# Side-chain swaps in an antibody against YerC/YecD

A glycine sat in a loop just past the end of a helix, offering an approaching antibody nothing but backbone. It marked the binding site on the TrpR-like protein YerC/YecD from Bacillota, alongside a methionine, an alanine and a spread of charged residues. None of the antibodies described here was made or assayed: their structures and binding effects were all computed.

Target sequence: MQIDKLRGKSLDQLFDAILTLKDREECYRFFDDLCTMGEVQSLSQRLEVARMLMAGQTYHQIEEDTGASTATISRVKRCINFGADGYKMTIDRLEENK

Starting antibody Fv: VH: QVQLQESGPGLVKPSETLSLTCTVSGFDINEYGVHWVRQAPGKGLEWLGVIDGKGYADYNTPFTSRLTISVDTSKNQFSLKLSSVTAADTAVYYCARIVTLGIKHWGQGTLVTVSS VL: EIVLTQSPDFQSVTPKEKVTITCRASQSIGLMLHWYQQKPDQSPKLLIKHANKLQSGIPSRFSGSGSGTDFTLTINSLEAEDAATYYCQQEADDILTFGQGTKLEIK

Structure prediction before any mutation:
């Protein structure tokens, strides 16, 4: 994984902090403090792109619904195909029983 | 309950246009694409294309000149039209849905025979 | 276009035996390979997605393995109800393609 280059106490602490969040409202509060509005929007966009790609949607619908560029969509697709399975793992959990 | 159901005429004459309808229920057509797949008798599966809820379709390369997929959102209906058919277009036609990779939901399929 | 080639095309097998079906892709597709079972006069049924993820309601005797270009579907102890045609399918490309199928029948 490319993120392995960044492994260390500081990044571990970030992930440990995220794992303490108990509900959606606490996520809103933490990410509001931690991130800019643009950073939150970018993270949200990439996740929705991944969900729609995994749902078999057309690139046109993904561009229209998310506002993502073709380059962003292609990068997310590459991560789904060849990445660390992070999108697949989390989206499968979110979409259970659909 | 997710359902997809194909319908249309079972017999089409050569050189004419094959026309099918897929009626769907139990999911939001704006969240999932609807895929079309066919299978000639005794043969394998062939993906034809996908359409979104706004009517934008992508087609498998051999079909780009003959195939039109469309949607009527008011009826939750998708349509497939294949022009200039020959005996090679005789197949069971399926509409289908992907949820999180892989085709999870299939219609029952409808046989279309191209014969004079 | 990504071509999937299955082997064998046809296999006659005895119950309780182990069955292995292969699928080879013309280029690397990562783990983006799915397996379907189709019985006569029925729609295909998703068995395994993403190379090795067994779908809900599918017996544990079915398993999938492989990555890149070489993939395997295994049935560890064949049962009579497993007589069917099996297809691999890739979802790495925007144009989806299927293997040609492998027909299994019971001796």
């Amino acid at each position: 994984m490319q993120i392995d280059k960044l492994r260390g106490k500081s990044l571990d602490q970030l992930f440990d902090a995220i794992l303490t969040l108990k509900d959606r409202e606490e996520c809103y509060r933490f990410f509001d403090d931690l991130c800019t509005m643009g950073e939150v929007q970018s993270l949200s966009q990439r996740l929705e792109v991944a969900r729609m790609l995994m749902a078999g949607q057309t690139y046109h619908q993904i561009e229209e619904d998310t506002g993502a560029s073709t380059a962003t969509i292609s990068r997310v697709k590459r991560c789904i195909n060849f990445g660390a399975d992070g999108y697949k793992m989390t989206i499968d959990r979110l979409e259970e029983n659909k | 309950q997710v359902q997809l159901q194909e319908s249309g005429p079972g017999l089409v004459k050569p050189s004419e246009t094959l026309s099918l309808t897929c009626t769907v229920s139990g999911f939001d057509i704006n969240e999932y694409g609807v895929h079309w797949v066919r299978q000639a008798p005794g043969k394998g599966l062939e993906w034809l294309g996908v359409i979104d809820g706004k009517g934008y379709a992508d087609y498998n390369t051999p079909f780009t000149s003959r195939l039109t997929i469309s949607v009527d959102t008011s009826k939750n209906q998708f349509s497939l039209k294949l022009s200039s058919v020959t005996a090679a277009d005789t197949a069971v036609y399926y509409c289908a849905r992907i949820v999180t990779l892989g085709i999870k939901h299939w219609g029952q399929g409808t046989l279309v025979t191209v014969s004079s | 276009e990504i071509v999937l080639t299955q082997s064998p095309d046809f296999q006659s097998v005895t119950p309780k035996e182990k069955v292995t079906i292969t699928c080879r892709a013309s280029q690397s597709i990562g783990l983006m390979l799915h397996w379907y079972q189709q019985k006569p006069d029925q729609s295909p049924k998703l068995l395994i997605k993403h190379a090795n993820k067994l779908q809900s309601g599918i017996p544990s005797r079915f398993s999938g393995s492989g990555s890149g270009t070489d993939f395997t579907l295994t049935i560890n102890s064949l049962e009579a109800e497993d007589a069917a045609t099996y297809y691999c399918q890739q979802e790495a490309d925007d144009i989806l393609t299927f293997g040609q199928g492998t027909k299994l029948e019971i001796k």

Antibody residues carry H: for the heavy chain or L: for the light chain, while target residues, such as that glycine, G56, have no prefix. Numbering is sequential along each chain. Each trial made one swap in the parent, meaning the best design up to that point.

## Trial 1: L:A92L

In CDR-L3, L:A92 made a backbone hydrogen bond to N81. Applied to the parent, the swap to leucine was predicted to be binding-neutral.

Leucine rested against N81 and F82, but the hydrogen bond disappeared, as did the one from L:E91 to K77. The added packing may have merely offset those losses, and alanine stayed.

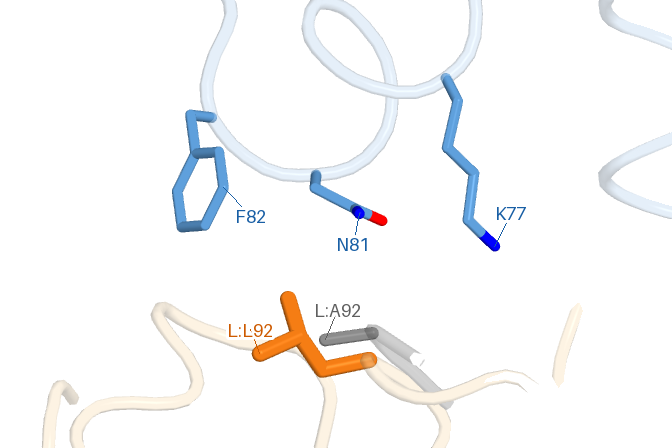
L:A92L near K77, N81 and F82, with the old side chain in gray, the new one in orange and target residues in blue. Here and below, any dashes link polar atoms that lie close in one sampled model; a bond that most other predictions lack is treated as absent in the text.

## Trial 2: H:L101H

H:L101 in CDR-H3 lay against M54, and their backbones shared a hydrogen bond. With histidine installed, the antibody was expected to be an equivalent binder.

Histidine preserved both interactions and also reached K88. A backbone bond needs no particular side chain as long as the replacement fits, which probably explained the tolerance. The parent kept leucine.

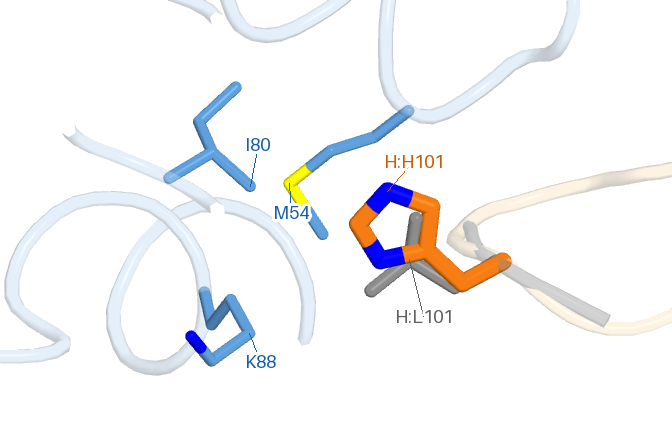
H:L101H with target residues M54, I80 and K88.

## Trial 3: H:I98F

H:I98, also in CDR-H3, nestled against A55 and G56. On swapping it for phenylalanine, predicted binding went down sharply.

The complex could not be modelled reliably, so there were no new contacts to read. Isoleucine sat close to the target's backbone, where a rigid ring may have had no room. The swap was dropped.

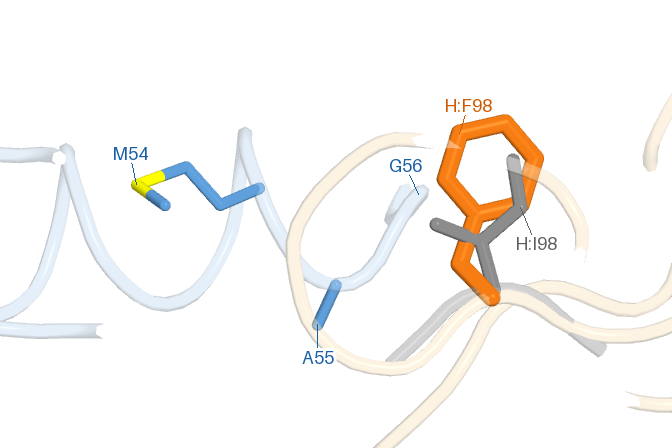
H:I98F with target residues M54, A55 and G56.

## Trial 4: H:Y32R

In CDR-H1, H:Y32 leaned on A55 and hydrogen-bonded to E95. Arginine was evaluated in its place and hurt computed binding.

No dependable bound structure emerged. Although arginine might seem a natural partner for E95, tyrosine's combination of a flat ring and a hydroxyl probably served this spot better, and it stayed.

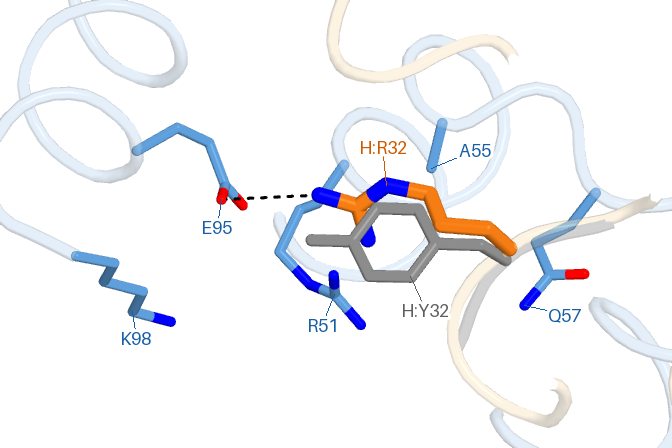
H:Y32R with target residues R51, A55, Q57, E95 and K98.

## Trial 5: H:T100F

H:T100 in CDR-H3 touched M54 and E95 and formed a hydrogen bond with D92. Phenylalanine made the antibody, by prediction, a far looser binder than the parent.

Its placement on the target was uncertain. The swap removed a hydroxyl and added considerable bulk, and crowding against the target's helices was a plausible cause. Threonine remained.

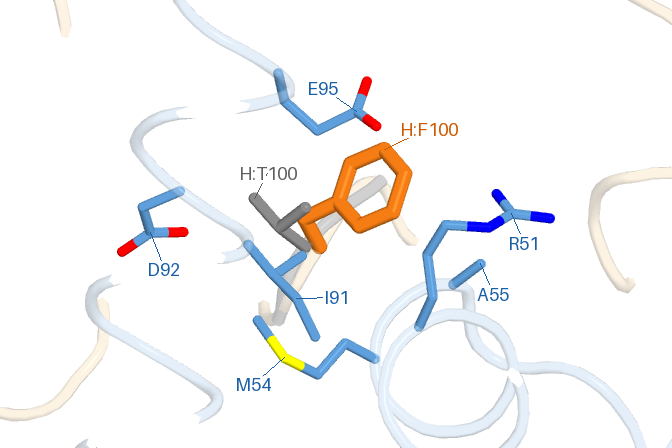
H:T100F with target residues M54, I91, D92 and E95.

## Trial 6: H:L101F

This trial returned to H:L101, which held M54 through both packing and a backbone bond. With phenylalanine there, the modelled antibody appeared to bind less tightly.

The resulting geometry was too uncertain to interpret. Since histidine had been tolerated, a ring as such was unlikely to be the trouble; phenylalanine's larger size or lack of polarity may have been. Leucine again stayed.

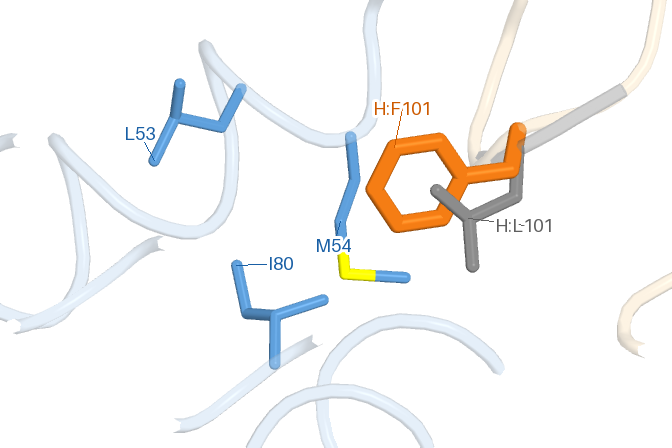
H:L101F with target residues L53, M54 and I80.

## Trial 7: H:V50Q

H:V50 in CDR-H2 sat against T58 in the target's loop. Applied to the parent, glutamine disfavored predicted binding.

No trustworthy arrangement of the complex was obtained. A longer, polar side chain may have been hard to bury where compact valine fitted, and the swap was set aside.

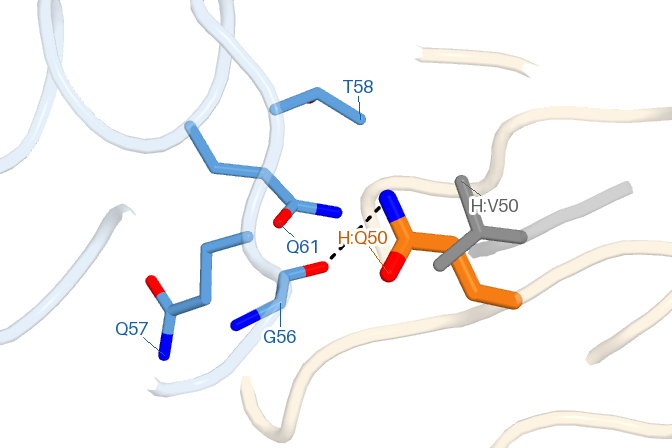
H:V50Q with target residues G56, Q57, T58 and Q61.

## Trial 8: H:D52G

Nearby in CDR-H2, H:D52 hydrogen-bonded to T58 and pressed against both T58 and Q61. With glycine installed, the antibody was predicted to be a superior binder, and it became the parent.

Glycine only grazed Q57 and Q61, but H:H35 now packed against G56, and H:E31 formed a salt bridge with R51 while also nearing the like-charged E48. Removing the aspartate may have let the heavy chain settle more comfortably, or spared the cost of stripping water from a charged group.

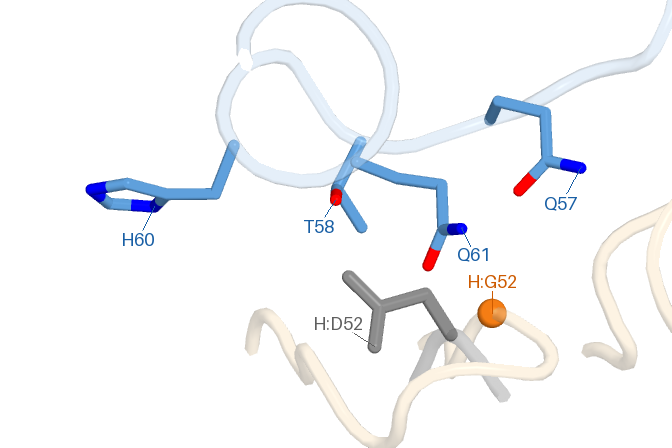
H:D52G with target residues Q57, T58, H60 and Q61.

## Trial 9: L:K53E

L:K53 in CDR-L2 made only glancing contact with K88. When it became glutamate, computed binding went up, and the swap was carried forward.

L:E53 formed a salt bridge with K88. Turning a like-charged pair into an attractive one apparently outweighed both the nearness of the acidic D92 and the loss of a hydrogen bond from H:Y56 to E64.

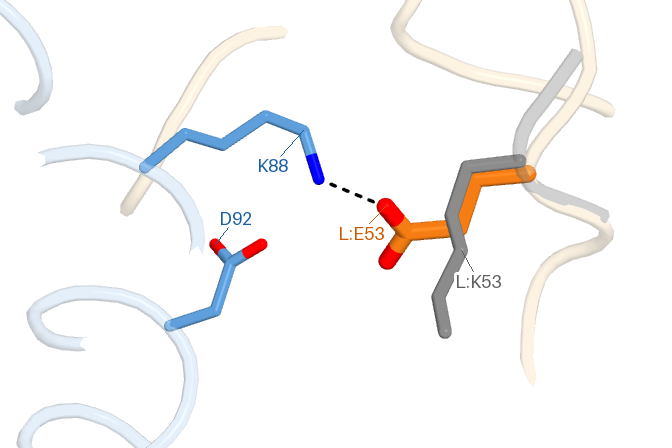
L:K53E with target residues K88 and D92.

## Trial 10: L:E53R

The newly placed L:E53 paired with K88 while sitting close to D92. Binding was evaluated for arginine at this position, and the prediction was that it hurt.

Arginine found a salt bridge of its own with D85 but gave up the one with K88. Both basic residues had now trailed glutamate, suggesting that K88 was the charge this position felt most. Glutamate stayed.

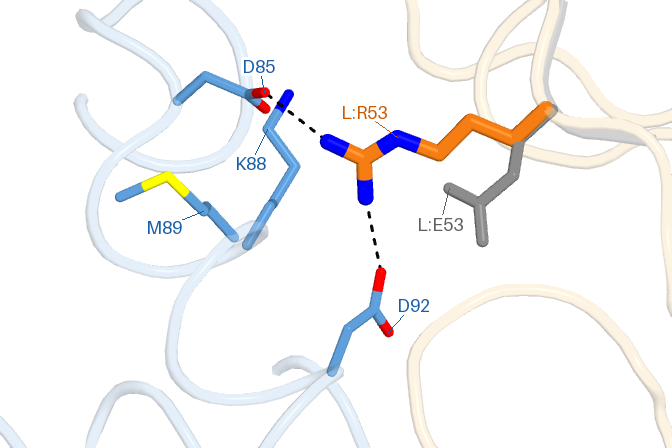
L:E53R with target residues D85, K88, M89 and D92.

## Trial 11: H:D58I

H:D58 in CDR-H2 rested on the target's T58. Isoleucine was expected to make the antibody a looser binder than the parent.

It still touched T58, while elsewhere H:E31 lost its bridge to R51 and H:Y56 regained its bond to E64. These mixed changes did not clearly explain the decline. The parent retained aspartate.

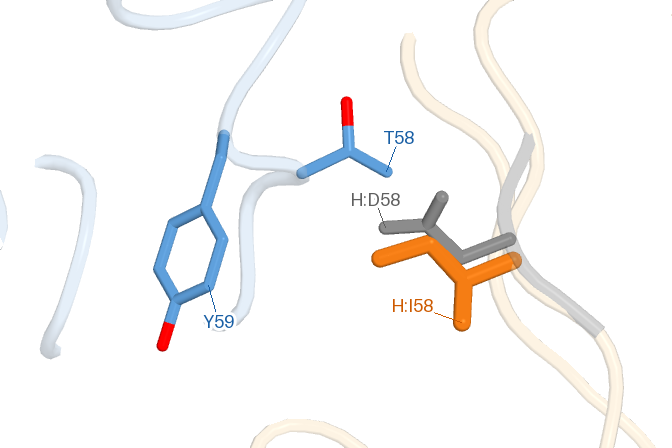
H:D58I with target residues T58 and Y59.

## Trial 12: H:V99R

H:V99 in CDR-H3 merely brushed M54, A55, E95 and K98. With arginine, the modelled antibody appeared to bind about as tightly.

Arginine skimmed M54 and A55 and formed no salt bridge with E95. The side chain probably pointed largely away from the interface, and the parent was unchanged.

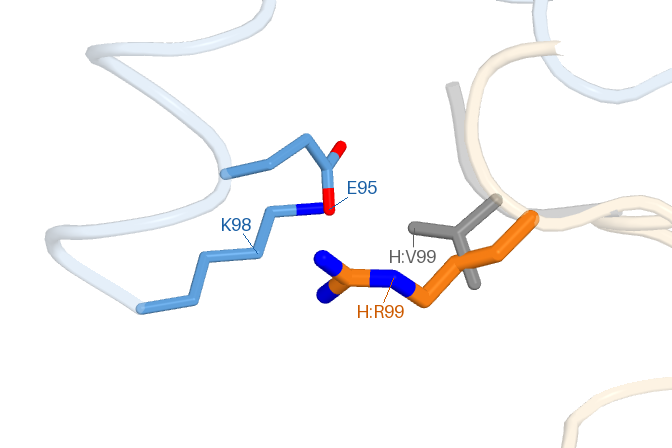
H:V99R with target residues E95 and K98.

## Trial 13: L:L31K

In CDR-L1, L:L31 lay just within reach of N81 and D85. Applied to the parent, lysine favored predicted binding, and this variant took over as parent.

Lysine touched the same residues just as lightly, while H:E31 switched its salt bridge from R51 to K98 and left the vicinity of E48. The local contacts offered no clear explanation, though longer-range attraction to D85 may have helped.

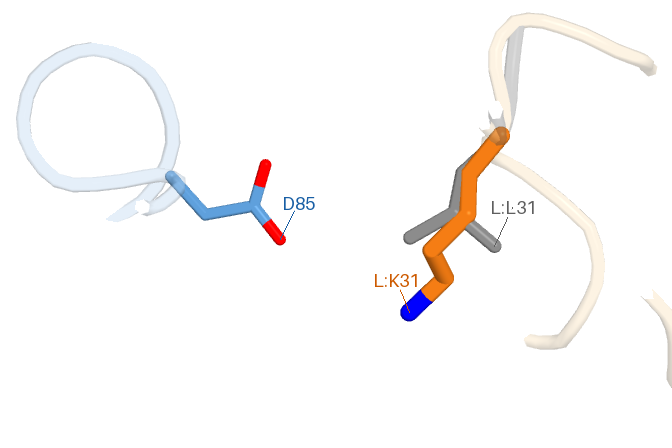
L:L31K with target residue D85.

## Trial 14: L:D94E

L:D94 in CDR-L3 made faint contact with Y59. With glutamate installed, the antibody was computed to be an equivalent binder.

The longer side chain lay more fully against Y59 while keeping the same charge. That contact was apparently worth little, and aspartate remained.

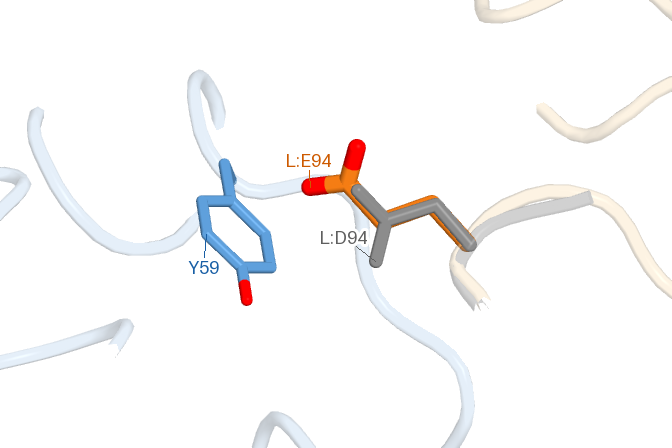
L:D94E with target residue Y59.

## Trial 15: H:V99W

In the current parent, H:V99 rested against E95. When tryptophan replaced it, predicted binding stayed put.

Tryptophan also lay on E95. The backbones of H:G33 and A55 gained a hydrogen bond, while H:T100 lost contact with M54 and H:E31 lost its bridge to K98. Tolerance of both arginine and tryptophan suggested a roomy position with little to gain, and valine stayed.

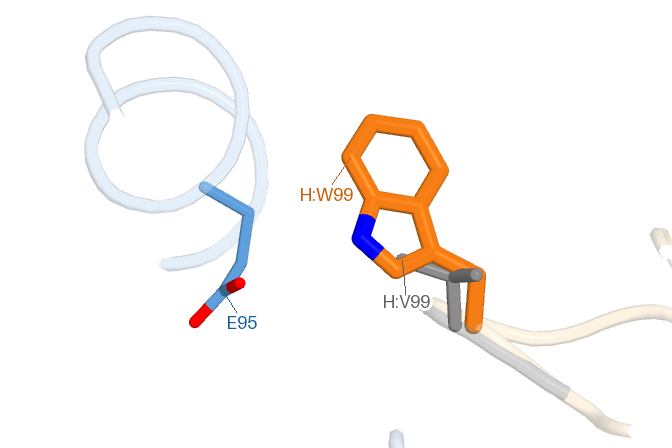
H:V99W with target residue E95.

## Trial 16: L:H50D

L:H50 in CDR-L2 lay against K88. Aspartate was evaluated there and neither helped nor hurt computed binding.

It formed a salt bridge with K88, but L:E53 lost its own. It also sat near the like-charged D85, which now paired with L:K31. The swap seemed mainly to hand K88 from one acid to another, and it was not kept.

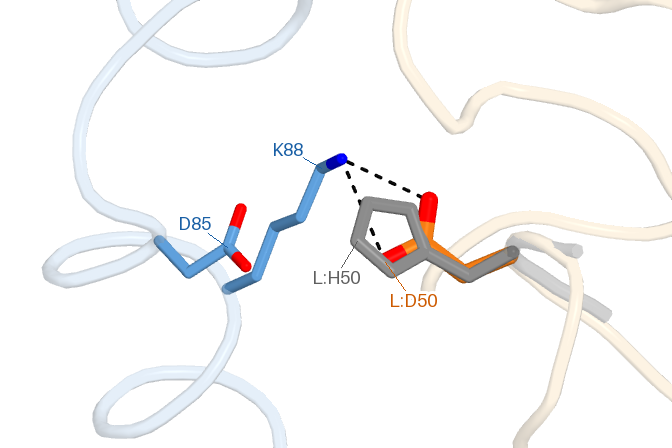
L:H50D with target residues D85 and K88.

## Trial 17: H:T100I

H:T100 still contacted M54 and E95 and hydrogen-bonded to D92. Isoleucine was predicted to leave the antibody neither tighter nor looser than the parent.

It packed among M54, I91, D92 and E95, but the hydrogen bond was gone, as was the salt bridge from L:K49 to D92. Extra packing may have balanced the polar losses. Because the hydroxyl was dispensable here, phenylalanine's earlier penalty more likely reflected size or shape. Threonine was retained.

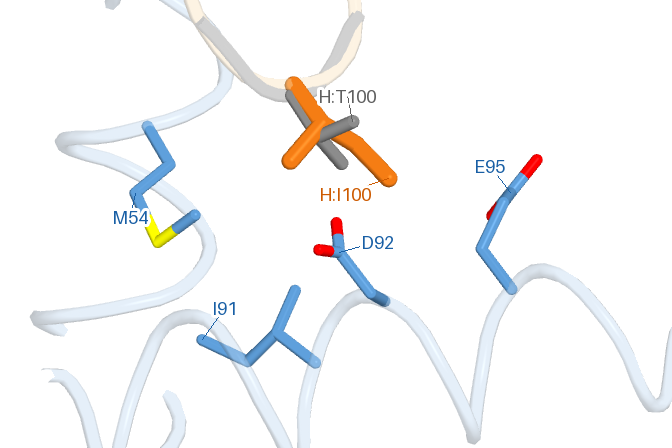
H:T100I with target residues M54, I91, D92 and E95.

## H:D52G, L:K53E and L:L31K together

The best design of the series carried these three swaps. It was predicted to bind far better than the starting antibody, and its interface was modelled with confidence.

Final antibody Fv: VH: QVQLQESGPGLVKPSETLSLTCTVSGFDINEYGVHWVRQAPGKGLEWLGVIGGKGYADYNTPFTSRLTISVDTSKNQFSLKLSSVTAADTAVYYCARIVTLGIKHWGQGTLVTVSS VL: EIVLTQSPDFQSVTPKEKVTITCRASQSIGKMLHWYQQKPDQSPKLLIKHANELQSGIPSRFSGSGSGTDFTLTINSLEAEDAATYYCQQEADDILTFGQGTKLEIK

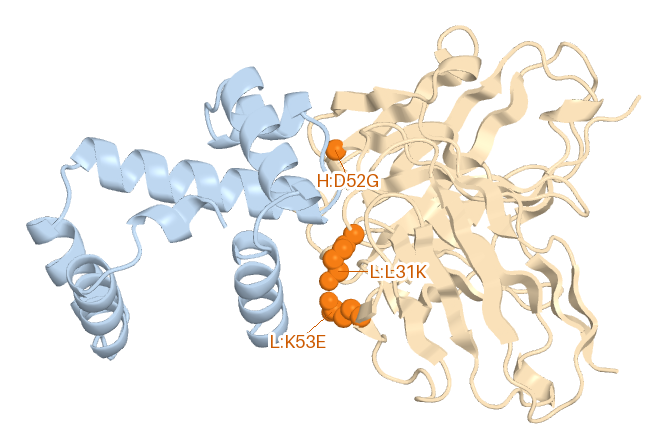
The whole final complex, with the target in pale blue, the antibody in pale orange and the side chains that differ from the start as orange spheres.

## What the target wanted from a binder

The predictions favored a close fit around the stretch from M54 to T58. H:I98 covered A55 and G56, H:H35 bonded to the G56 backbone, H:L101 paired with the M54 backbone, and H:Y32 spanned A55 and E95. Modest side chains suited CDR-H3 here: isoleucine at H:98, threonine or isoleucine at H:100, and leucine or histidine at H:101. In CDR-H2, the preferred residues were valine at H:50, glycine at H:52 and aspartate at H:58, while H:K54 and H:Y56 engaged the helix bearing Q61 and E64.

On the light chain, the predictions favored glutamate at L:53 facing K88 and lysine at L:31 near D85, in an interface where L:K49 paired with D92. A second acid for K88 brought no computed gain, nor did larger side chains at H:99, L:92 or L:94.

The predictions argued most strongly against phenylalanine at H:98 and H:100. They also disfavored phenylalanine at H:101, arginine at H:32, glutamine at H:50, isoleucine at H:58 and a positive charge at L:53.